The site on this cyclophilin-like fold protein from Staphylococcus poses a mixed chemical problem. Its strands present aliphatic and aromatic side chains alongside glutamates, while its loops carry lysines and asparagines, so an antibody Fv must cover nonpolar surface without leaving polar groups unpartnered. Every structure and outcome described here is predicted by computation, and none is measured.

Target sequence: MELTMKEINNNEKYHNFSQNFSTNPQFMKQINKGDIMLYQDNCLVIFYKDFKTNIKYTPIGKINNMENLGIINHSSEITVSFKI

Starting Fv: VH: DVQLQESGPSLVKPSQTLSLTCSVTGDSVEKQYWSWIRKFPGNRLEYMGFVLYGDGPIYNPSLKSRISITRDTSKNQYYLDLNSVTTEDTATYYCANVNLEYWGQGTLVTVSA VL: DIVLTQSPATLSVTPGNSVSLSCRASQSVDDFLHWYQQKSHESPRLLIKYASTLESGIPSRFSGSGSGTDFTLSINSVETEDFGMYFCQQSYTNPQTFGGGTKLEIK

Predicted starting complex, target first:
Amino acid sequence: MELTMKEINNNEKYHNFSQNFSTNPQFMKQINKGDIMLYQDNCLVIFYKDFKTNIKYTPIGKINNMENLGIINHSSEITVSFKI
Amino acid sequence: DVQLQESGPSLVKPSQTLSLTCSVTGDSVEKQYWSWIRKFPGNRLEYMGFVLYGDGPIYNPSLKSRISITRDTSKNQYYLDLNSVTTEDTATYYCANVNLEYWGQGTLVTVSA
Amino acid sequence: DIVLTQSPATLSVTPGNSVSLSCRASQSVDDFLHWYQQKSHESPRLLIKYASTLESGIPSRFSGSGSGTDFTLSINSVETEDFGMYFCQQSYTNPQTFGGGTKLEIK
Repeated sequence: MELTMKEINNNEKYHNFSQNFSTNPQFMKQINKGDIMLYQDNCLVIFYKDFKTNIKYTPIGKINNMENLGIINHSSEITVSFKI
Repeated sequence: DVQLQESGPSLVKPSQTLSLTCSVTGDSVEKQYWSWIRKFPGNRLEYMGFVLYGDGPIYNPSLKSRISITRDTSKNQYYLDLNSVTTEDTATYYCANVNLEYWGQGTLVTVSA
Repeated sequence: DIVLTQSPATLSVTPGNSVSLSCRASQSVDDFLHWYQQKSHESPRLLIKYASTLESGIPSRFSGSGSGTDFTLSINSVETEDFGMYFCQQSYTNPQTFGGGTKLEIK
């Protein structure tokens, strides 16, 4: 699966799906670089900085590829490939 | 650097829709999370709602059937629509980012027949 | 909704003295409690975020403390420009809510 991710807040990239997913919203309080979260039921978010937040997310996973995180910081849009 | 300015009518009749614009300069409207807050006579502040990630708004439940917050990236603006207003919606309306670090100057909207 | 109760409603102080303003939440908001100043004819100004973190550009005579339900804004050696309204605000749950405010006025 290949997704085009948009920049927001100088911390994260997001993609809005046209379908909804199951959620388990949690107060994360601390976001860490590489975290992957679902906002509400259709917005996938990839974070590329550490920061504190009051937004609830459903945890999805975490990216461990450090090389691509630098590219994320310098791009307004990126295309991300996910393997199932 | 970031500046916010509210604009819109100062007088709205009951049962109409209150529509306000926030013009953003010094940053792109799609690069921040944006909110609306209002201050009633008597110094009571109410957080009306905010929008995240393009289409994921979070509204104050007391307003959820009446409120809409939208944006237009080509104009670098975002908007408040409040339907079916009453005199109890008379307030000063502020636009701000979601963390309330940057505030507009506020615009008084009076709802009167 | 989480109710924030600020006390006192009005606080009269002579410049140079120190004051403390209270904010009590009806249930825990952890440290998601923020403080604002609003002077006449101005927009609110963020002073303290997350209970105790001083916002950039705010004088160090302002400080915040507390967690959970009881929070305090302290102003050491009040200056004449400090008079005005002070509000607390919680961002822990939707709807986000504000306290009723404390008016700081010259004695």

Numbering is sequential along each chain. Antibody residues carry the prefix VH or VL, and unprefixed residues belong to the target. Initially, VH mainly faces the strands, and VL meets the loops around K29 and N54. Each variant is built on and compared with the reference, the best design so far.

## Variant 1

VL S91A alters a CDR-L3 serine whose backbone hydrogen-bonds to N54. Predicted binding is essentially unchanged. Alanine keeps that bond, suggesting that the serine hydroxyl is dispensable.

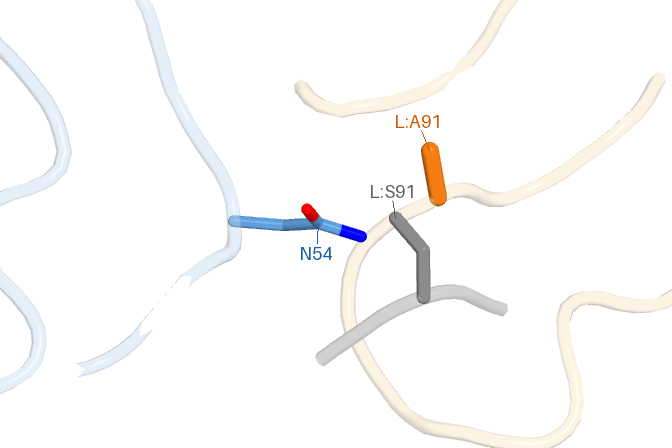
VL S91A beside N54, with the old side chain gray, the new one orange and target residues blue. The close-ups each come from a single predicted structure, whose polar contacts are dashed; the text goes by what most predictions agree on, which may be fewer bonds.

## Variant 2

VH Q32K/Y53D replaces a CDR-H1 glutamine that grazes I8 and N9, and a CDR-H2 tyrosine nestled among I8, E12, Y14, Y39, C43, V45 and Y57. The tyrosine also hydrogen-bonds to E12 and Y57. The pair comes out far behind in the prediction. No reliable pose emerges, and this variant cannot separate the two effects.

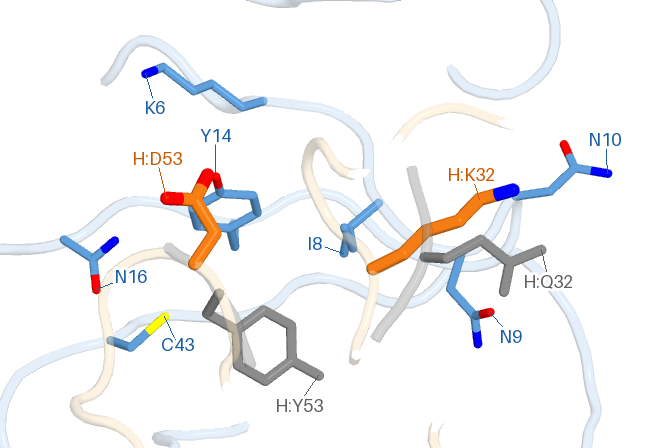
VH Q32K/Y53D laid onto the earlier pose, near I8, N9, Y14 and C43.

## Variant 3

VH Y33F/VL D31T changes a tyrosine that lies against I8 and N9 and hydrogen-bonds to E12, plus an aspartate salt-bridged to K52. The prediction is level with the reference. Phenylalanine contacts all three partners without the hydrogen bond, and threonine hydrogen-bonds to K52, so these substitute contacts appear adequate.

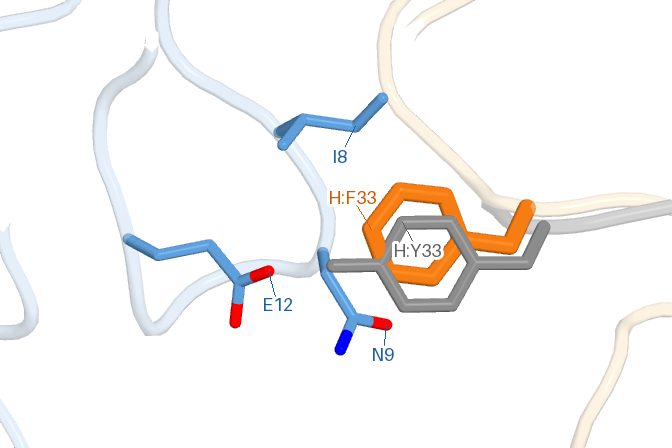
VH Y33F with I8, N9 and E12.

## Variant 4

VH Q32D puts an acid where glutamine skims I8 and N9. It is expected neither to help nor to hurt. Aspartate stays equally peripheral, which probably explains the tolerance.

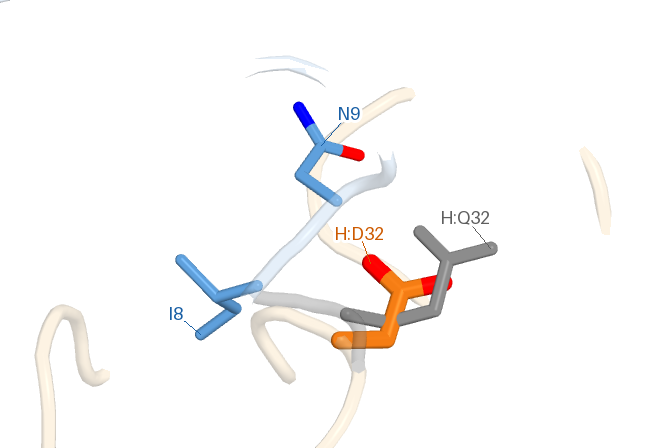
VH Q32D beside I8 and N9.

## Variant 5

VH Y53D alone removes the ring from the pocket lined by Y14, Y39 and V45. It is predicted to diminish binding sharply. The Fv cannot be placed with confidence, plausibly because aspartate fills little of the pocket and brings negative charge near E12. This mutation could account for variant 2 by itself.

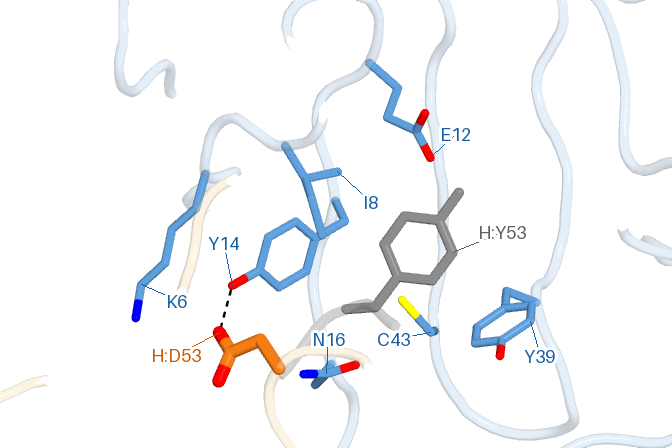
VH Y53D with E12, Y14, Y39 and C43.

## Variant 6

VH Y53H/VL D30K exchanges the pocket tyrosine and a CDR-L1 aspartate paired with K29. Together they are expected to hurt severely. Without a dependable pose, the reasons remain conjectural: histidine may underfill the pocket, and lysine may repel K29.

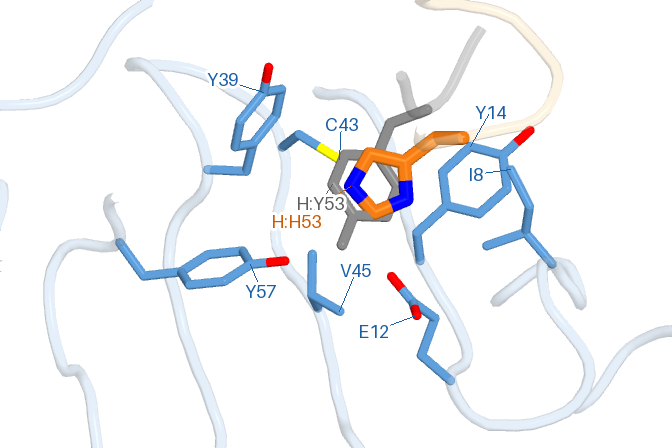
VH Y53H among E12, Y14, Y39 and Y57.

## Variant 7

VH Y53W enlarges the ring whose hydroxyl bonds to E12 and Y57. Tryptophan comes out behind in the prediction. Its binding geometry is unresolved, but aromatic character alone seems insufficient here.

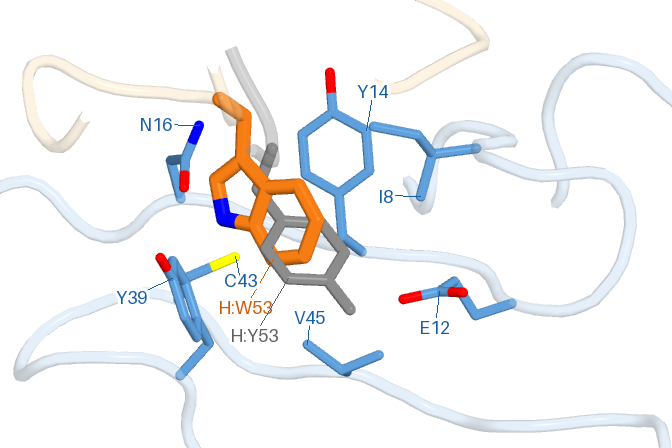
VH Y53W with I8, E12, Y14 and Y39.

## Variant 8

VH Q32R/V98K replaces the glutamine bordering I8 and N9 and a CDR-H3 valine with no persistent target contact. The pair is predicted to boost binding and becomes the reference. Arginine remains marginal, whereas lysine hydrogen-bonds to N54 and rests against I55. Its long, amine-tipped chain may reach what valine cannot, although neither mutation is tested alone.

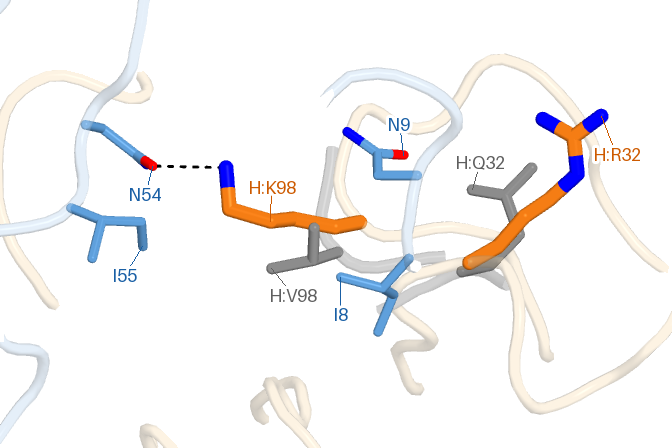
VH Q32R/V98K with I8, N9, N54 and I55.

## Variant 9

VH K31R changes a CDR-H1 residue bonded to N9 backbone to backbone. The variant ties with the reference in the prediction. Arginine preserves that bond and adds packing against E7, apparently worth little.

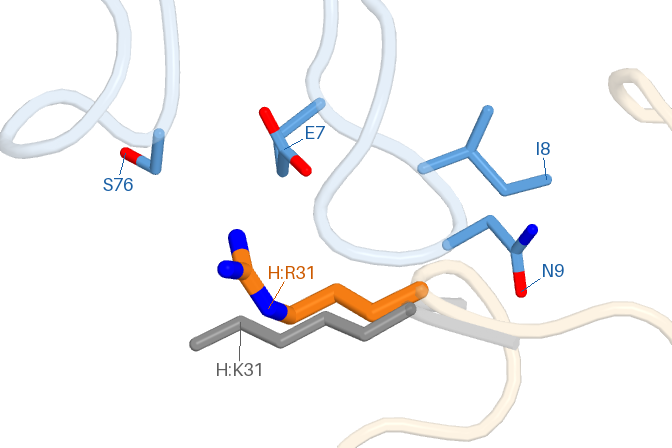
VH K31R near E7, N9 and S76.

## Variant 10

VH Y53H shrinks the pocket residue, whose backbone in this reference also bonds to N16. The mutation is expected to hurt. Histidine still touches I8, Y14, Y39 and C43 but loses E12, V45, Y57 and the N16 bond, consistent with a ring too short to span the pocket.

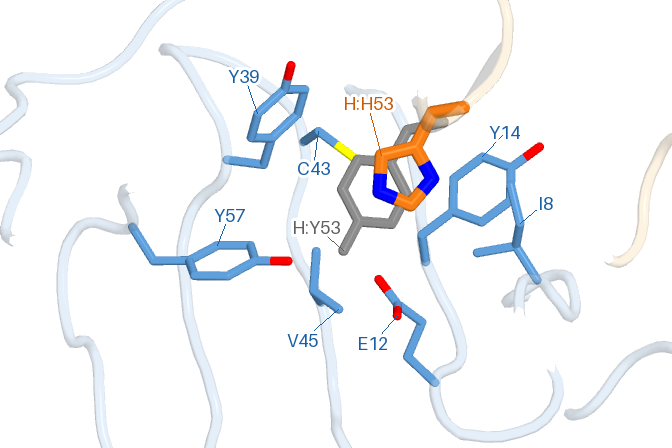
VH Y53H with I8, E12, V45 and Y57.

## Variant 11

VH G54N adds a side chain where glycine brushes Y14. Predicted binding holds steady. Asparagine hydrogen-bonds to Y14 while VH Y53 loses its backbone bond to N16, so gain and loss may cancel.

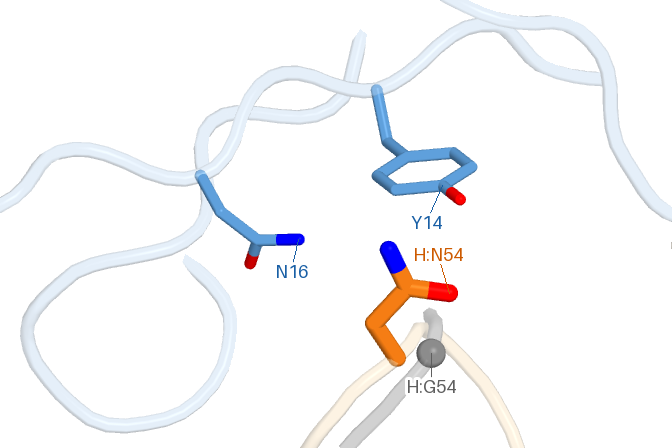
VH G54N beside Y14 and N16.

## Variant 12

VH K31R/G54N combines mutations at the residue bonded to N9 and the glycine next to Y14. It comes out about even in the prediction. Arginine retains the backbone bond, and asparagine both bonds to and leans on Y14, suggesting that extra contacts here add little.

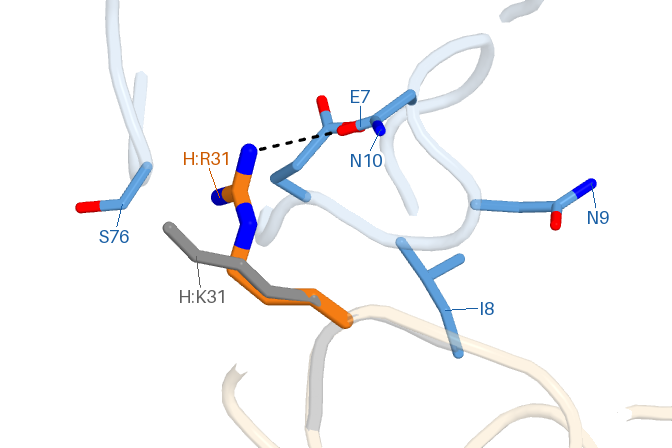
VH K31R with E7, N9 and N10.

## Variant 13

VH K31R/VL Q96E pairs the same mutation beside N9 with one at a CDR-L3 glutamine that only grazes N54. This variant comes out ahead in the prediction, and both mutations enter the reference. Glutamate hydrogen-bonds to N54, arginine lies against E7, and VH Y33 gains contact with I55. Since VH K31R alone is neutral, the glutamate probably makes the difference, perhaps as a better acceptor for the N54 amide.

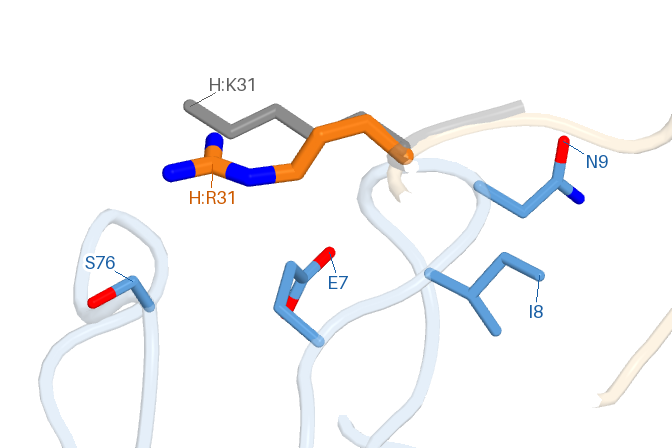
VH K31R alongside E7, I8 and N9.

## Variant 14

VH P57T replaces a CDR-H2 proline that makes no lasting contact with the target. It is expected to help and is carried forward. Threonine makes no lasting contact either, and two hydrogen bonds disappear, from the VH G56 backbone to Y39 and from VL Y50 to the K52 backbone. The contacts do not explain the gain; release of proline's backbone constraint is one possibility.

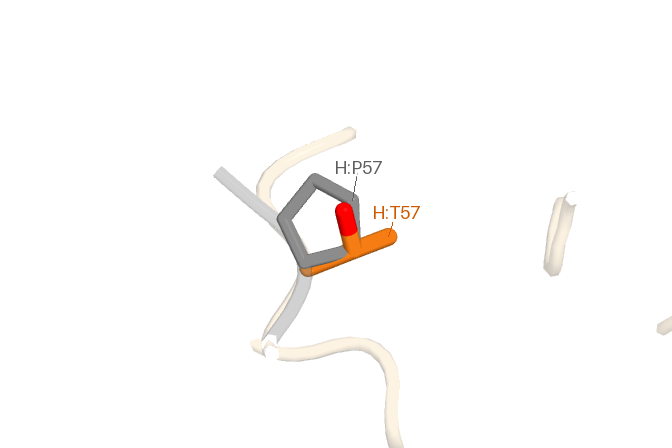
VH P57T, with no target residue near enough to draw.

## Variant 15

VH R31V/Y53I puts branched aliphatic residues in place of the arginine touching E7, N9 and N10 and of the pocket tyrosine. The combination is predicted to diminish binding greatly. Valine keeps only the N9 backbone bond, and isoleucine reaches only Y14, Y39 and C43. Losses at either position may contribute.

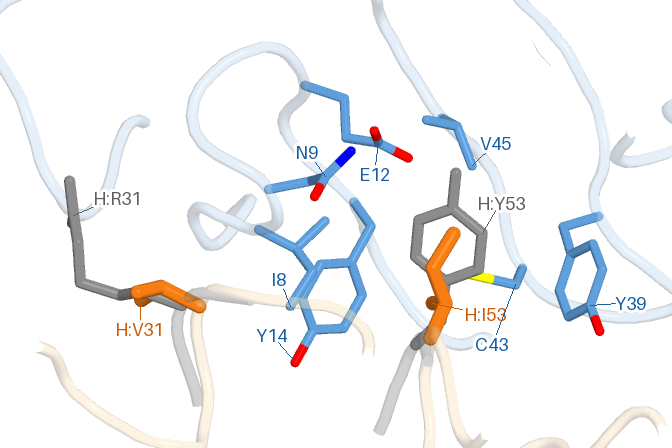
VH R31V/Y53I with N9, Y14, Y39 and C43.

## Variant 16

VH Y53H, now on the updated reference, again replaces the tyrosine bonded to E12 and Y57. It falls far behind in the prediction. Histidine bonds to E12 and keeps much of the packing but misses Y57, while VH R31 loses E7. Satisfying E12 is apparently not enough.

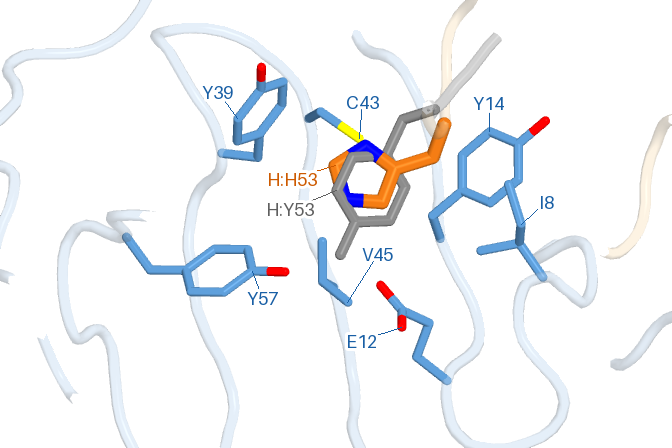
VH Y53H amid E12, Y39, V45 and Y57.

## Variant 17

VH Y53H/G56N changes the pocket tyrosine and a nearby glycine that now lacks stable target contact. The pair is expected to hurt substantially. Asparagine meets Y39, and histidine bonds to E12 but loses I8 and touches Y57 without a hydrogen bond. Histidine seems unable to reproduce tyrosine's packing and bonding simultaneously.

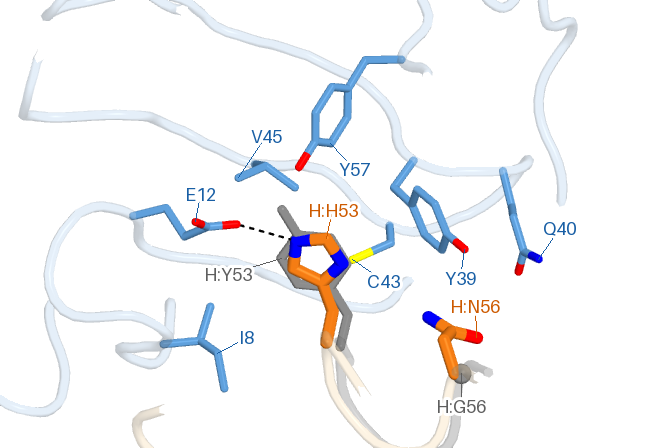
VH Y53H/G56N with I8, E12, Y39 and Y57.

## Variant 18

VH F50L/L52G trims two CDR-H2 side chains that cover I55 and Y39, respectively. The prediction puts it far behind. Neither replacement holds a target contact, VH Y33 loses its bond to E12, and VH Y53 loses Y57 entirely. One or both original residues probably help position these tyrosines.

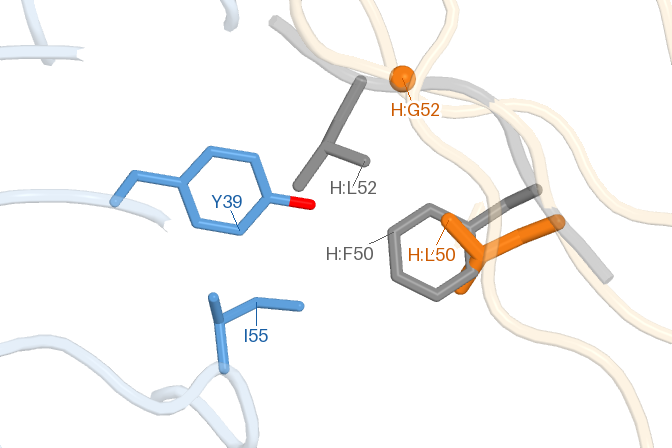
VH F50L/L52G with Y39 and I55.

## Final design and site preferences

The best design is variant 14, carrying VH K31R/Q32R/P57T/V98K and VL Q96E. It comes out far ahead of the start in the prediction, with an interface modelled at moderate confidence.

Final Fv: VH: DVQLQESGPSLVKPSQTLSLTCSVTGDSVERRYWSWIRKFPGNRLEYMGFVLYGDGTIYNPSLKSRISITRDTSKNQYYLDLNSVTTEDTATYYCANKNLEYWGQGTLVTVSA VL: DIVLTQSPATLSVTPGNSVSLSCRASQSVDDFLHWYQQKSHESPRLLIKYASTLESGIPSRFSGSGSGTDFTLSINSVETEDFGMYFCQQSYTNPETFGGGTKLEIK

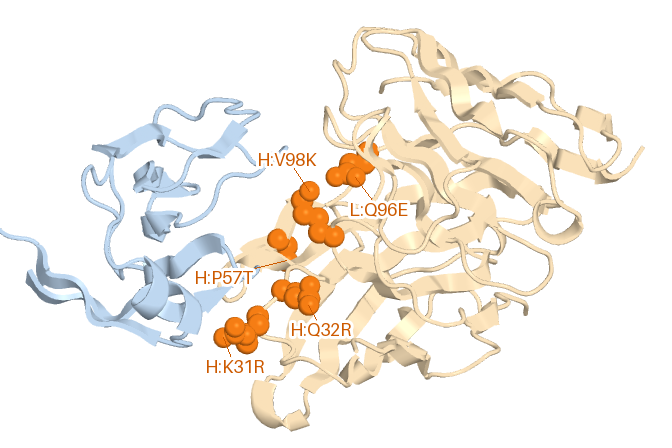
The final complex, with the target pale blue, the Fv pale orange and side chains that differ from the start as orange spheres.

Above all, the predictions favor tyrosine at VH 53, filling the pocket while bonding to E12 and Y57. They also favor keeping the hydrophobic pair VH F50 and VH L52 over I55 and Y39. Around N54 they prefer long polar side chains, namely glutamate at VL 96 and lysine at VH 98, the latter introduced only together with VH R32. Threonine is preferred to proline at VH 57.

The favored design retains VL F32, VL Y50 and VL Y92 as aromatic cover for the target loops, with VL D30 and VL D31 opposite K29 and K52, although none is tested singly. The tested mutations at VH 31, VH 33, VH 54, VL 31 and VL 91 include neutral ones, so these positions allow some latitude. The predictions argue against acidic, aliphatic or differently sized aromatic residues at VH 53, and against trimming VH 50 and VH 52 together.